The starting design is a 90-residue minibinder that lays two helices and a loop against a BON domain-containing protein from a Planctomycetales bacterium.

Target sequence: MALSTDLKNASHPGQTSSTVDDIEREVEKRLHFSQHAGLRHITYRIDGGTVVLHGRVPSYYLKQLAQVKVTCVPGVECVENRIEVAVN

Starting design: QSRLENYLENIGNSLDQAGISKKDMALFAKIMWANIAGEPEGKPVKINEEKIDWKKMKKDIKKLIKKFKKKYPEVSDKDWKRIDDAIENP

Predicted structure:
Amino acid sequence: MALSTDLKNASHPGQTSSTVDDIEREVEKRLHFSQHAGLRHITYRIDGGTVVLHGRVPSYYLKQLAQVKVTCVPGVECVENRIEVAVN
Amino acid sequence: QSRLENYLENIGNSLDQAGISKKDMALFAKIMWANIAGEPEGKPVKINEEKIDWKKMKKDIKKLIKKFKKKYPEVSDKDWKRIDDAIENP
């Protein structure tokens, strides 16, 4: 009759890179594992292929680098960079 | 990691390792912005790596580095070579 479908979850880590979760993982990797500790505090939200970046960084260089890194993730169509630069 | 990301990060890391100030790193960031995106900050930006004028971007960066070489006499020749090599190898 009705078969129980226990595997409705797409919770198979490392099996595919085509899911929204894989895009989020790649964004997290490029920001979190950067040599620049300032990028680790950046937060983001993915909305329909657009990544919106928030946070504070100590320089305009880091603001632009974060945008470049996220734009280069496969599946990201646009980046909205709302990162604030702290005055030094 | 994309070719654009590698190029800009390698140059930026080399400048940082040489001790270039945060204020002058902002000048490098403005050249990055001028060459890879024409949109105001805070708006969605779509970067098309295939449409980047690599020769122009290299020229703009080299012009800035020439100014830095005069401003930073304490930076070693080894560090300038590292920076110059990163600029020449996109």

The binder's first helix covers target Leu65, Val68 and Lys69, and its second lies over target Tyr60, Tyr61 and Gln64. The following loop pairs with the target strand at Val79. Nothing here was measured: all structures and effects on binding are computed predictions.

## Candidate 1

What does Q1D/N13R do, given that binder Gln1 grazes target Arg30 and binder Asn13 hydrogen-bonds to target Gln35 and His36? The pair is predicted to destabilize the complex, and no reliable pose emerges. Arginine may be too long for those hydrogen bonds, though neither replacement is tested alone.

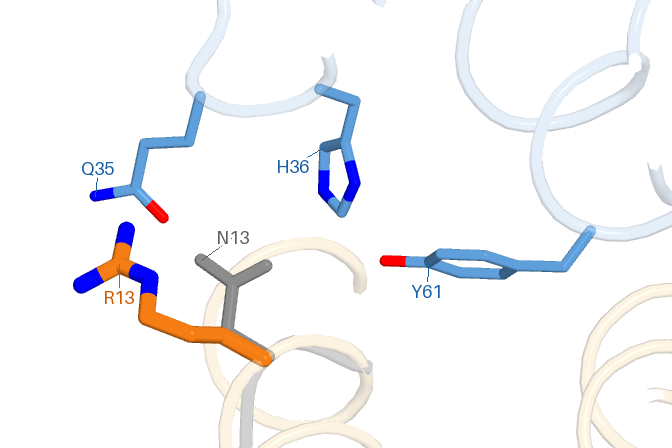
N13R is overlaid on the earlier pose, with the old side chain gray, the new one orange and target Gln35, His36 and Tyr61 blue. These views use one predicted model apiece and draw its polar contacts as dashes; some don't hold up in repeat predictions, and the text doesn't count them.

## Candidate 2

Binder Glu9 rests on target Leu65 and forms a salt bridge with Lys69, while binder Lys22 brushes target Pro58 and Asn88. How does E9D/K22A fare? It is predicted to destabilize the complex, leaving the binder's placement uncertain. Aspartate keeps the charge but may lack the reach, and losing Lys22 could also matter.

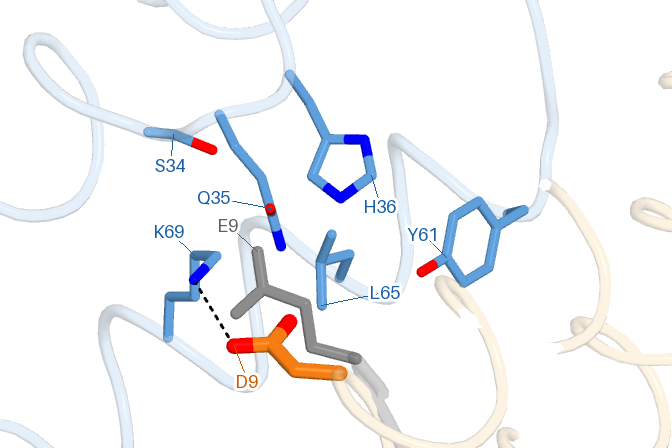
E9D is shown with target Leu65 and Lys69.

## Candidate 3

What if E9L/V45I replaces that salt-bridging glutamate and binder Val45, whose backbone hydrogen-bonds to that of target Val79? The prediction is a less stable complex with no settled pose. Leucine cannot pair with target Lys69, a plausible cost that is not separated from the loop replacement.

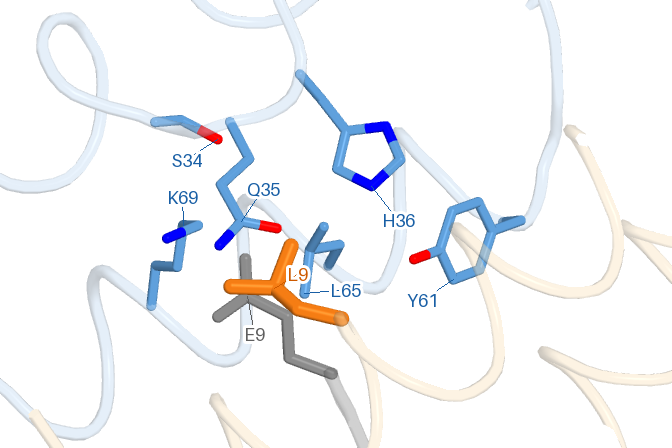
E9L appears beside target Leu65 and Lys69.

## Candidate 4

In the binder's loop, Val45 pairs with target Val79, and Ile47 leans on target Thr71. What follows from V45L/I47T? This candidate is predicted to destabilize the complex, and its contacts are uncertain. The smaller, polar threonine may pack less well, or leucine may fit the strand pairing poorly.

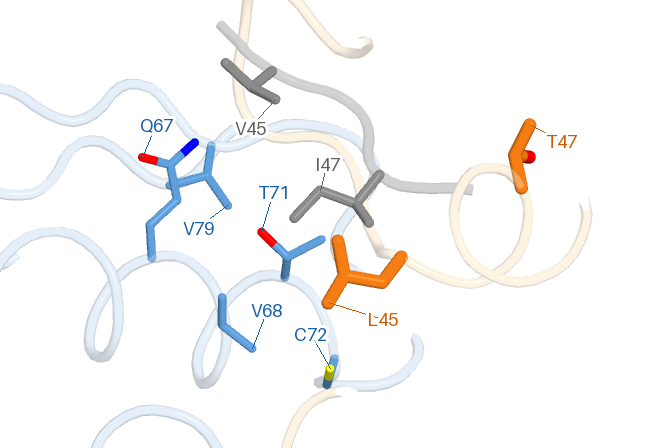
V45L/I47T is overlaid on the earlier pose near target Thr71 and Val79.

## Candidate 5

What happens when E9K alone reverses the binder charge facing target Lys69? The replacement is predicted to destabilize the complex. No dependable pose is available, but trading a salt bridge for neighboring positive charges is a likely cause.

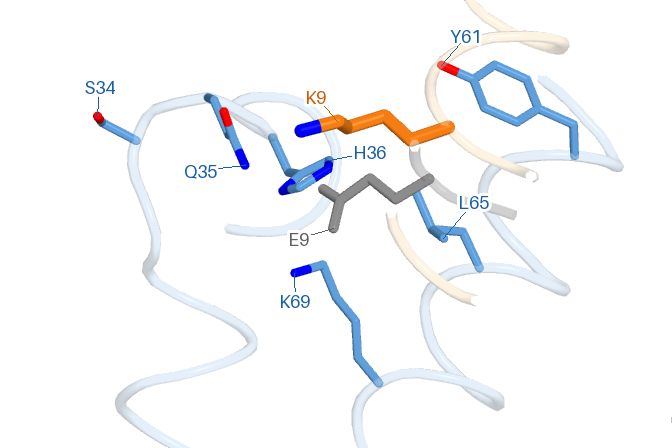
E9K is drawn with target Leu65 and Lys69.

## Candidate 6

How does E9V/I47K do, replacing the binder's contacts with target Leu65 and Lys69 and with target Thr71? Destabilization is predicted, with no clear placement. Valine gives up the salt bridge and lysine puts charge at a packing site, so either could be responsible.

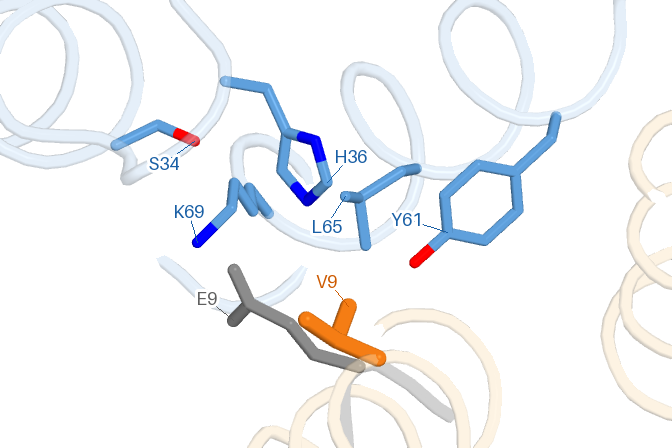
E9V is overlaid on the earlier pose beside target Leu65 and Lys69.

## Candidate 7

With E9F, what does an aromatic ring do where binder Glu9 meets target Leu65 and Lys69? It is predicted to destabilize the complex and gives no trustworthy pose. The replacements at this position together suggest a need for both glutamate's charge and its length.

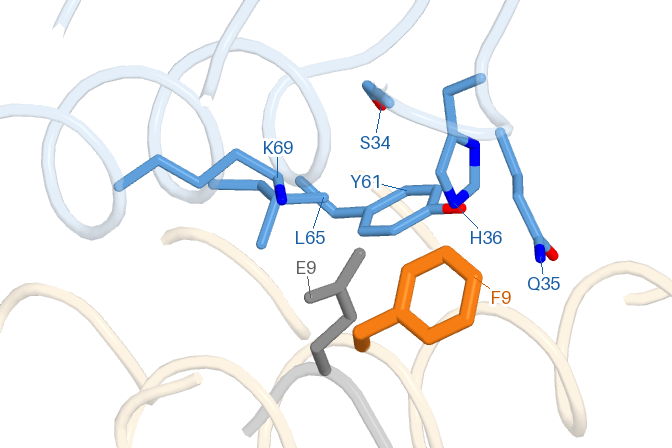
E9F is shown near target Leu65 and Lys69.

## Candidate 8

Binder Glu5 forms salt bridges with target Arg30 and Lys69, and binder Phe28 lies against target Tyr61. What comes of E5K/F28I? The pair is predicted to destabilize the complex, so the starting design remains the best design so far. The pose is unresolved, but charge repulsion and lost aromatic packing are both plausible.

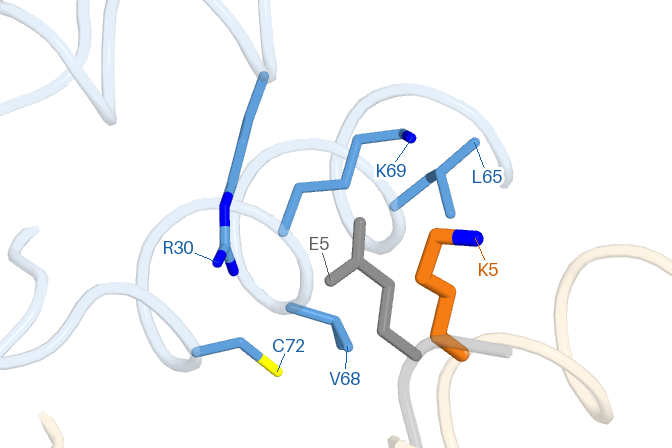
E5K appears with target Arg30 and Lys69.

## Candidate 9

What does L8F change, where binder Leu8 sits against target Val68? It is predicted to stabilize the complex greatly and is carried forward. Phe8 keeps that contact and also reaches target Tyr61, Gln64 and Leu65, probably filling space that leucine leaves open along the helix. Elsewhere, binder Lys30 gains contact with target Tyr60, while binder Asn13 loses its bond to target Gln35 and binder Met32 leaves target Gln64.

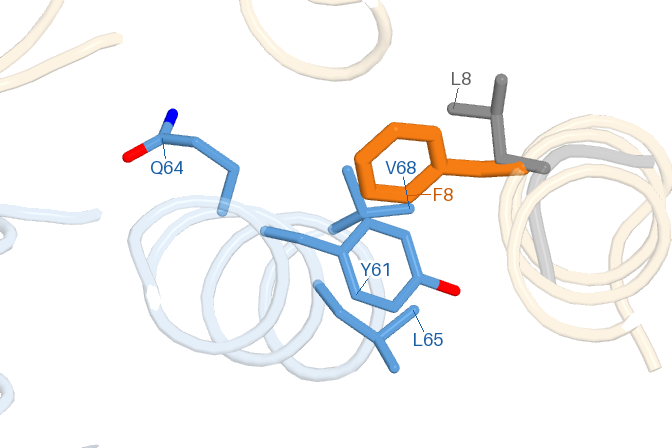
L8F is shown among target Tyr61, Gln64, Leu65 and Val68.

## Candidate 10

Binder Asn13 now hydrogen-bonds to target His36, and binder Trp33 covers target Gln64 and Gln67. How does N13D/W33Y fare? It is predicted to stabilize the complex, and both replacements are kept. Asp13 hydrogen-bonds to target Gln35, His36 and Tyr61, while Tyr33 retains only the Gln64 contact. The carboxylate, a good hydrogen-bond acceptor, may explain the gain, but its share is not isolated.

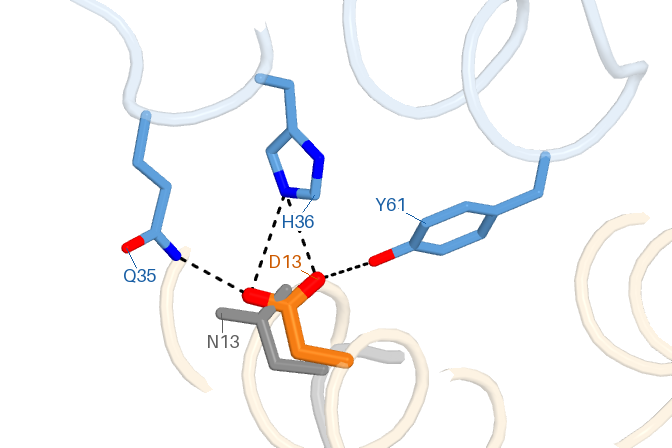
N13D is drawn with target Gln35, His36 and Tyr61.

## Candidate 11

What does A26D do where binder Ala26 touches target Tyr60? Predicted stability is about the same, so it is not kept. Asp26 retains the contact and hydrogen-bonds to the backbone of target Tyr60 and Tyr61, while binder Lys22 bonds to the backbone of target Pro58. The cost of stripping water from the carboxylate may cancel these gains.

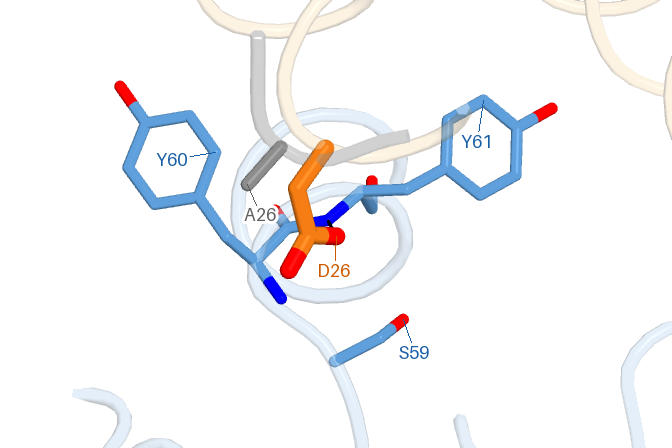
A26D appears beside target Ser59, Tyr60 and Tyr61.

## Candidate 12

Binder Ala26 and Lys30 both rest on target Tyr60. What if A26D/K30M replaces them together? The complex is predicted to be about as stable as before, and the best design so far stands. Both new residues touch Tyr60, and Asp26 again makes its bonds to the target backbone. The replacements could each be neutral or could compensate for one another.

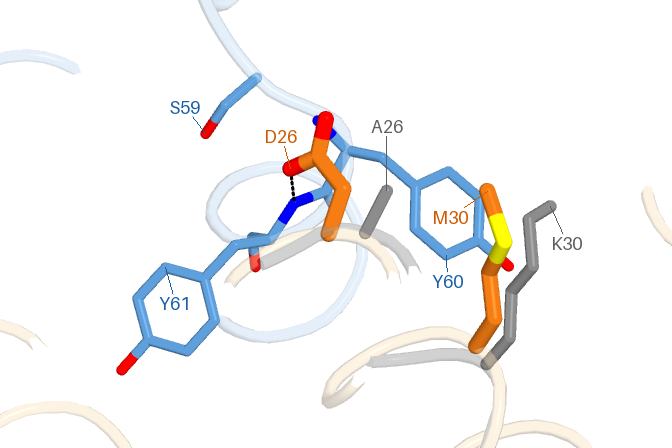
A26D/K30M is shown with target Ser59, Tyr60 and Tyr61.

## Candidate 13

How does K30M fare alone, at the binder lysine lying on target Tyr60? It is predicted to destabilize the complex greatly. Met30 still touches Tyr60, and binder Leu4 gains contact with target Cys72, so the contacts do not explain the loss. Comparison with the previous candidate suggests that Asp26 offsets it.

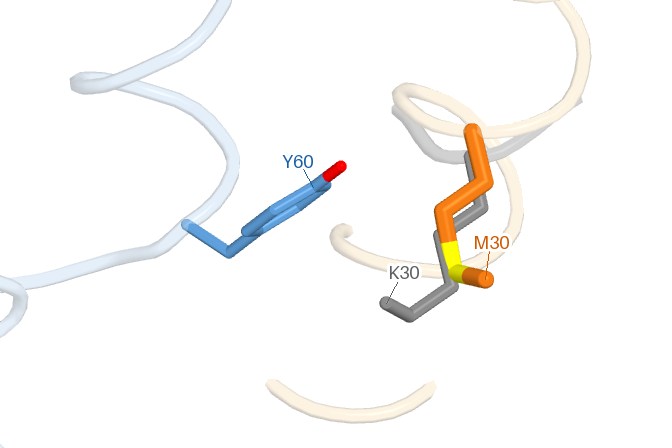
K30M is drawn beside target Tyr60.

## Candidate 14

Binder Gln17 has no lasting target contact, whereas binder Ala26 meets target Tyr60. What does Q17E/A26D bring? Predicted stability is essentially unchanged, and neither replacement is kept. Glu17 finds no steady partner, while the bonds from binder Asp26 and Lys22 to the target backbone return, again apparently without net benefit.

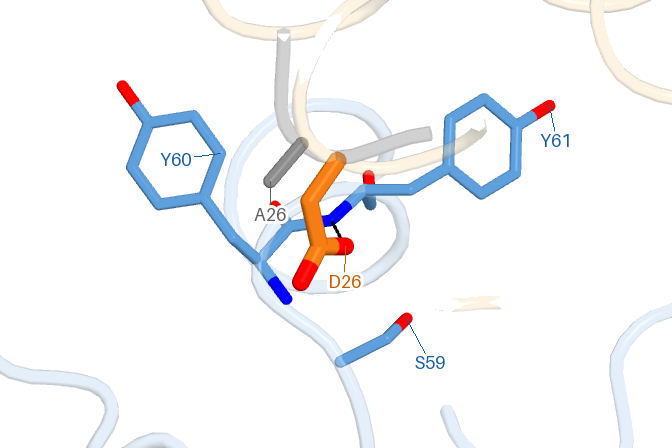
A26D is shown near target Ser59, Tyr60 and Tyr61.

## Candidate 15

What comes of Y7W/I36T, when binder Tyr7 makes no steady target contact and binder Ile36 only skims target Val68? The pair is predicted to stabilize the complex and joins the best design so far. Neither new residue holds a target contact. However, binder Met32 now meets target Val68, and binder Lys46 and Ile47 gain hydrogen bonds to target Thr71, while binder Pro44 loses contact with target Glu80. The benefit may be an indirect shift in seating, from either replacement or both.

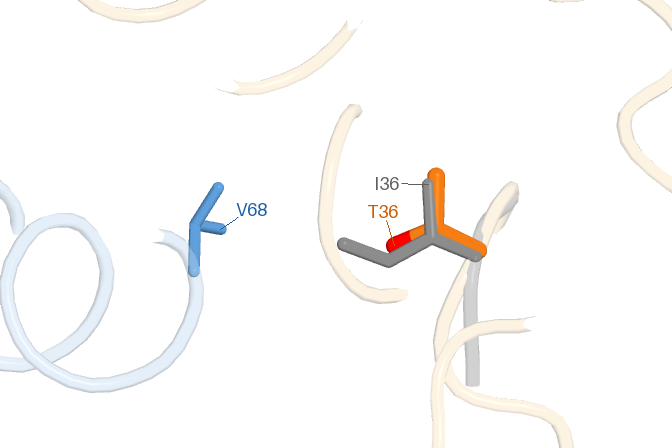
I36T appears with target Val68.

## Candidate 16

Binder Tyr33 lies on target Gln64, and binder Val45 pairs with the backbone of target Val79. What does Y33N/V45W do? It is predicted to destabilize the complex sharply. Asn33 hydrogen-bonds to Gln64, and Trp45 keeps the pairing while reaching target Gln67. Yet binder Met32 loses target Val68, and binder Glu41 loses its hydrogen bond and packing with target Tyr60. The altered side-chain sizes may unsettle these neighbors.

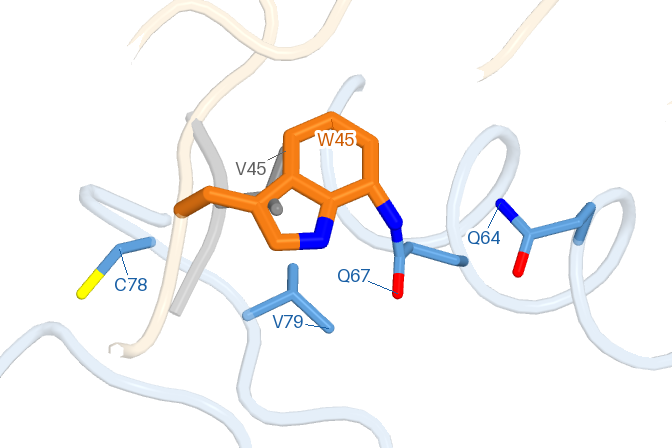
V45W is drawn with target Gln64, Gln67, Cys78 and Val79.

## Candidate 17

How does K30M/E50S fare, with binder Lys30 on target Tyr60 and binder Glu50 lacking a steady target partner? A large destabilization is predicted, and the binder cannot be placed reliably. This agrees with K30M alone, although E50S may contribute.

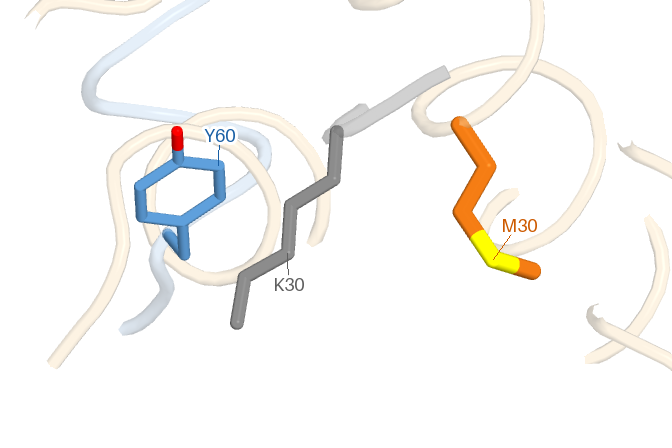
K30M is overlaid on the earlier pose beside target Tyr60.

## Candidate 18

Binder Glu9 meets target Leu65 and Lys69, and binder Ala29 nestles among target Tyr60, Tyr61 and Gln64. What follows from E9L/A29V? The pair is predicted to destabilize the complex severely, with no dependable pose. Leucine forfeits the salt bridge, and branched valine may crowd a site suited to alanine.

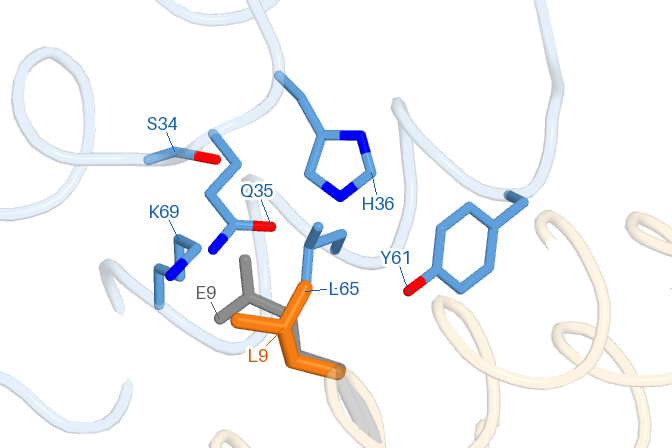
E9L is overlaid on the earlier pose near target Leu65 and Lys69.

## What the target wants

The best design overall carries Y7W/L8F/N13D/W33Y/I36T and is predicted to form a far more stable complex than the starting design.

Final design: QSRLENWFENIGDSLDQAGISKKDMALFAKIMYANTAGEPEGKPVKINEEKIDWKKMKKDIKKLIKKFKKKYPEVSDKDWKRIDDAIENP

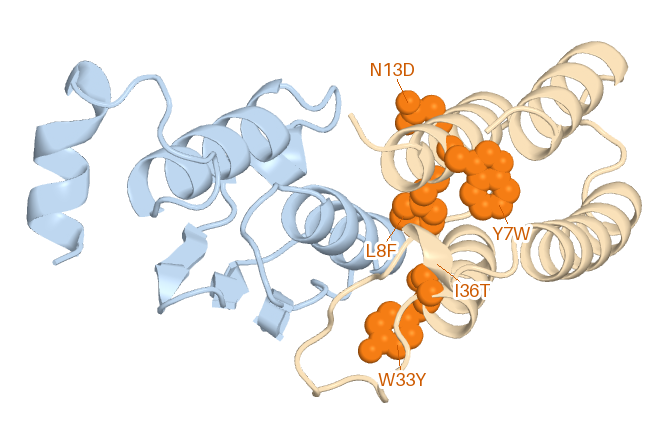
The whole final complex shows the target in pale blue and the binder in pale orange, with replaced side chains as orange spheres.

The predictions favor a binder that covers the target helix from Tyr60 to Val68. Phenylalanine at binder position 8 is the clearest lesson, as the only gain traced to a single replacement. Binder Met25, Phe28, Ala29, Met32 and Tyr33 complete this largely nonpolar surface.

Around it, the predictions favor glutamates at binder positions 5 and 9, facing the target's basic patch of Arg30 and Lys69. They also favor a short hydrogen-bond acceptor at position 13 near target His36, and lysine at position 30 over target Tyr60. In the binder's loop, Val45 pairs with target Val79 and Ile47 sits against target Thr71. Of these surrounding positions, only 9 and 30 are tested singly.

The predictions argue against shortening, neutralizing or reversing the charge of binder Glu9, and against Met30 without Asp26. Larger residues at binder positions 29 and 45, and polar ones at 47, also fare poorly, though only in combined replacements. Added hydrogen bonds, as with binder Asp26, do not by themselves ensure a more stable predicted complex.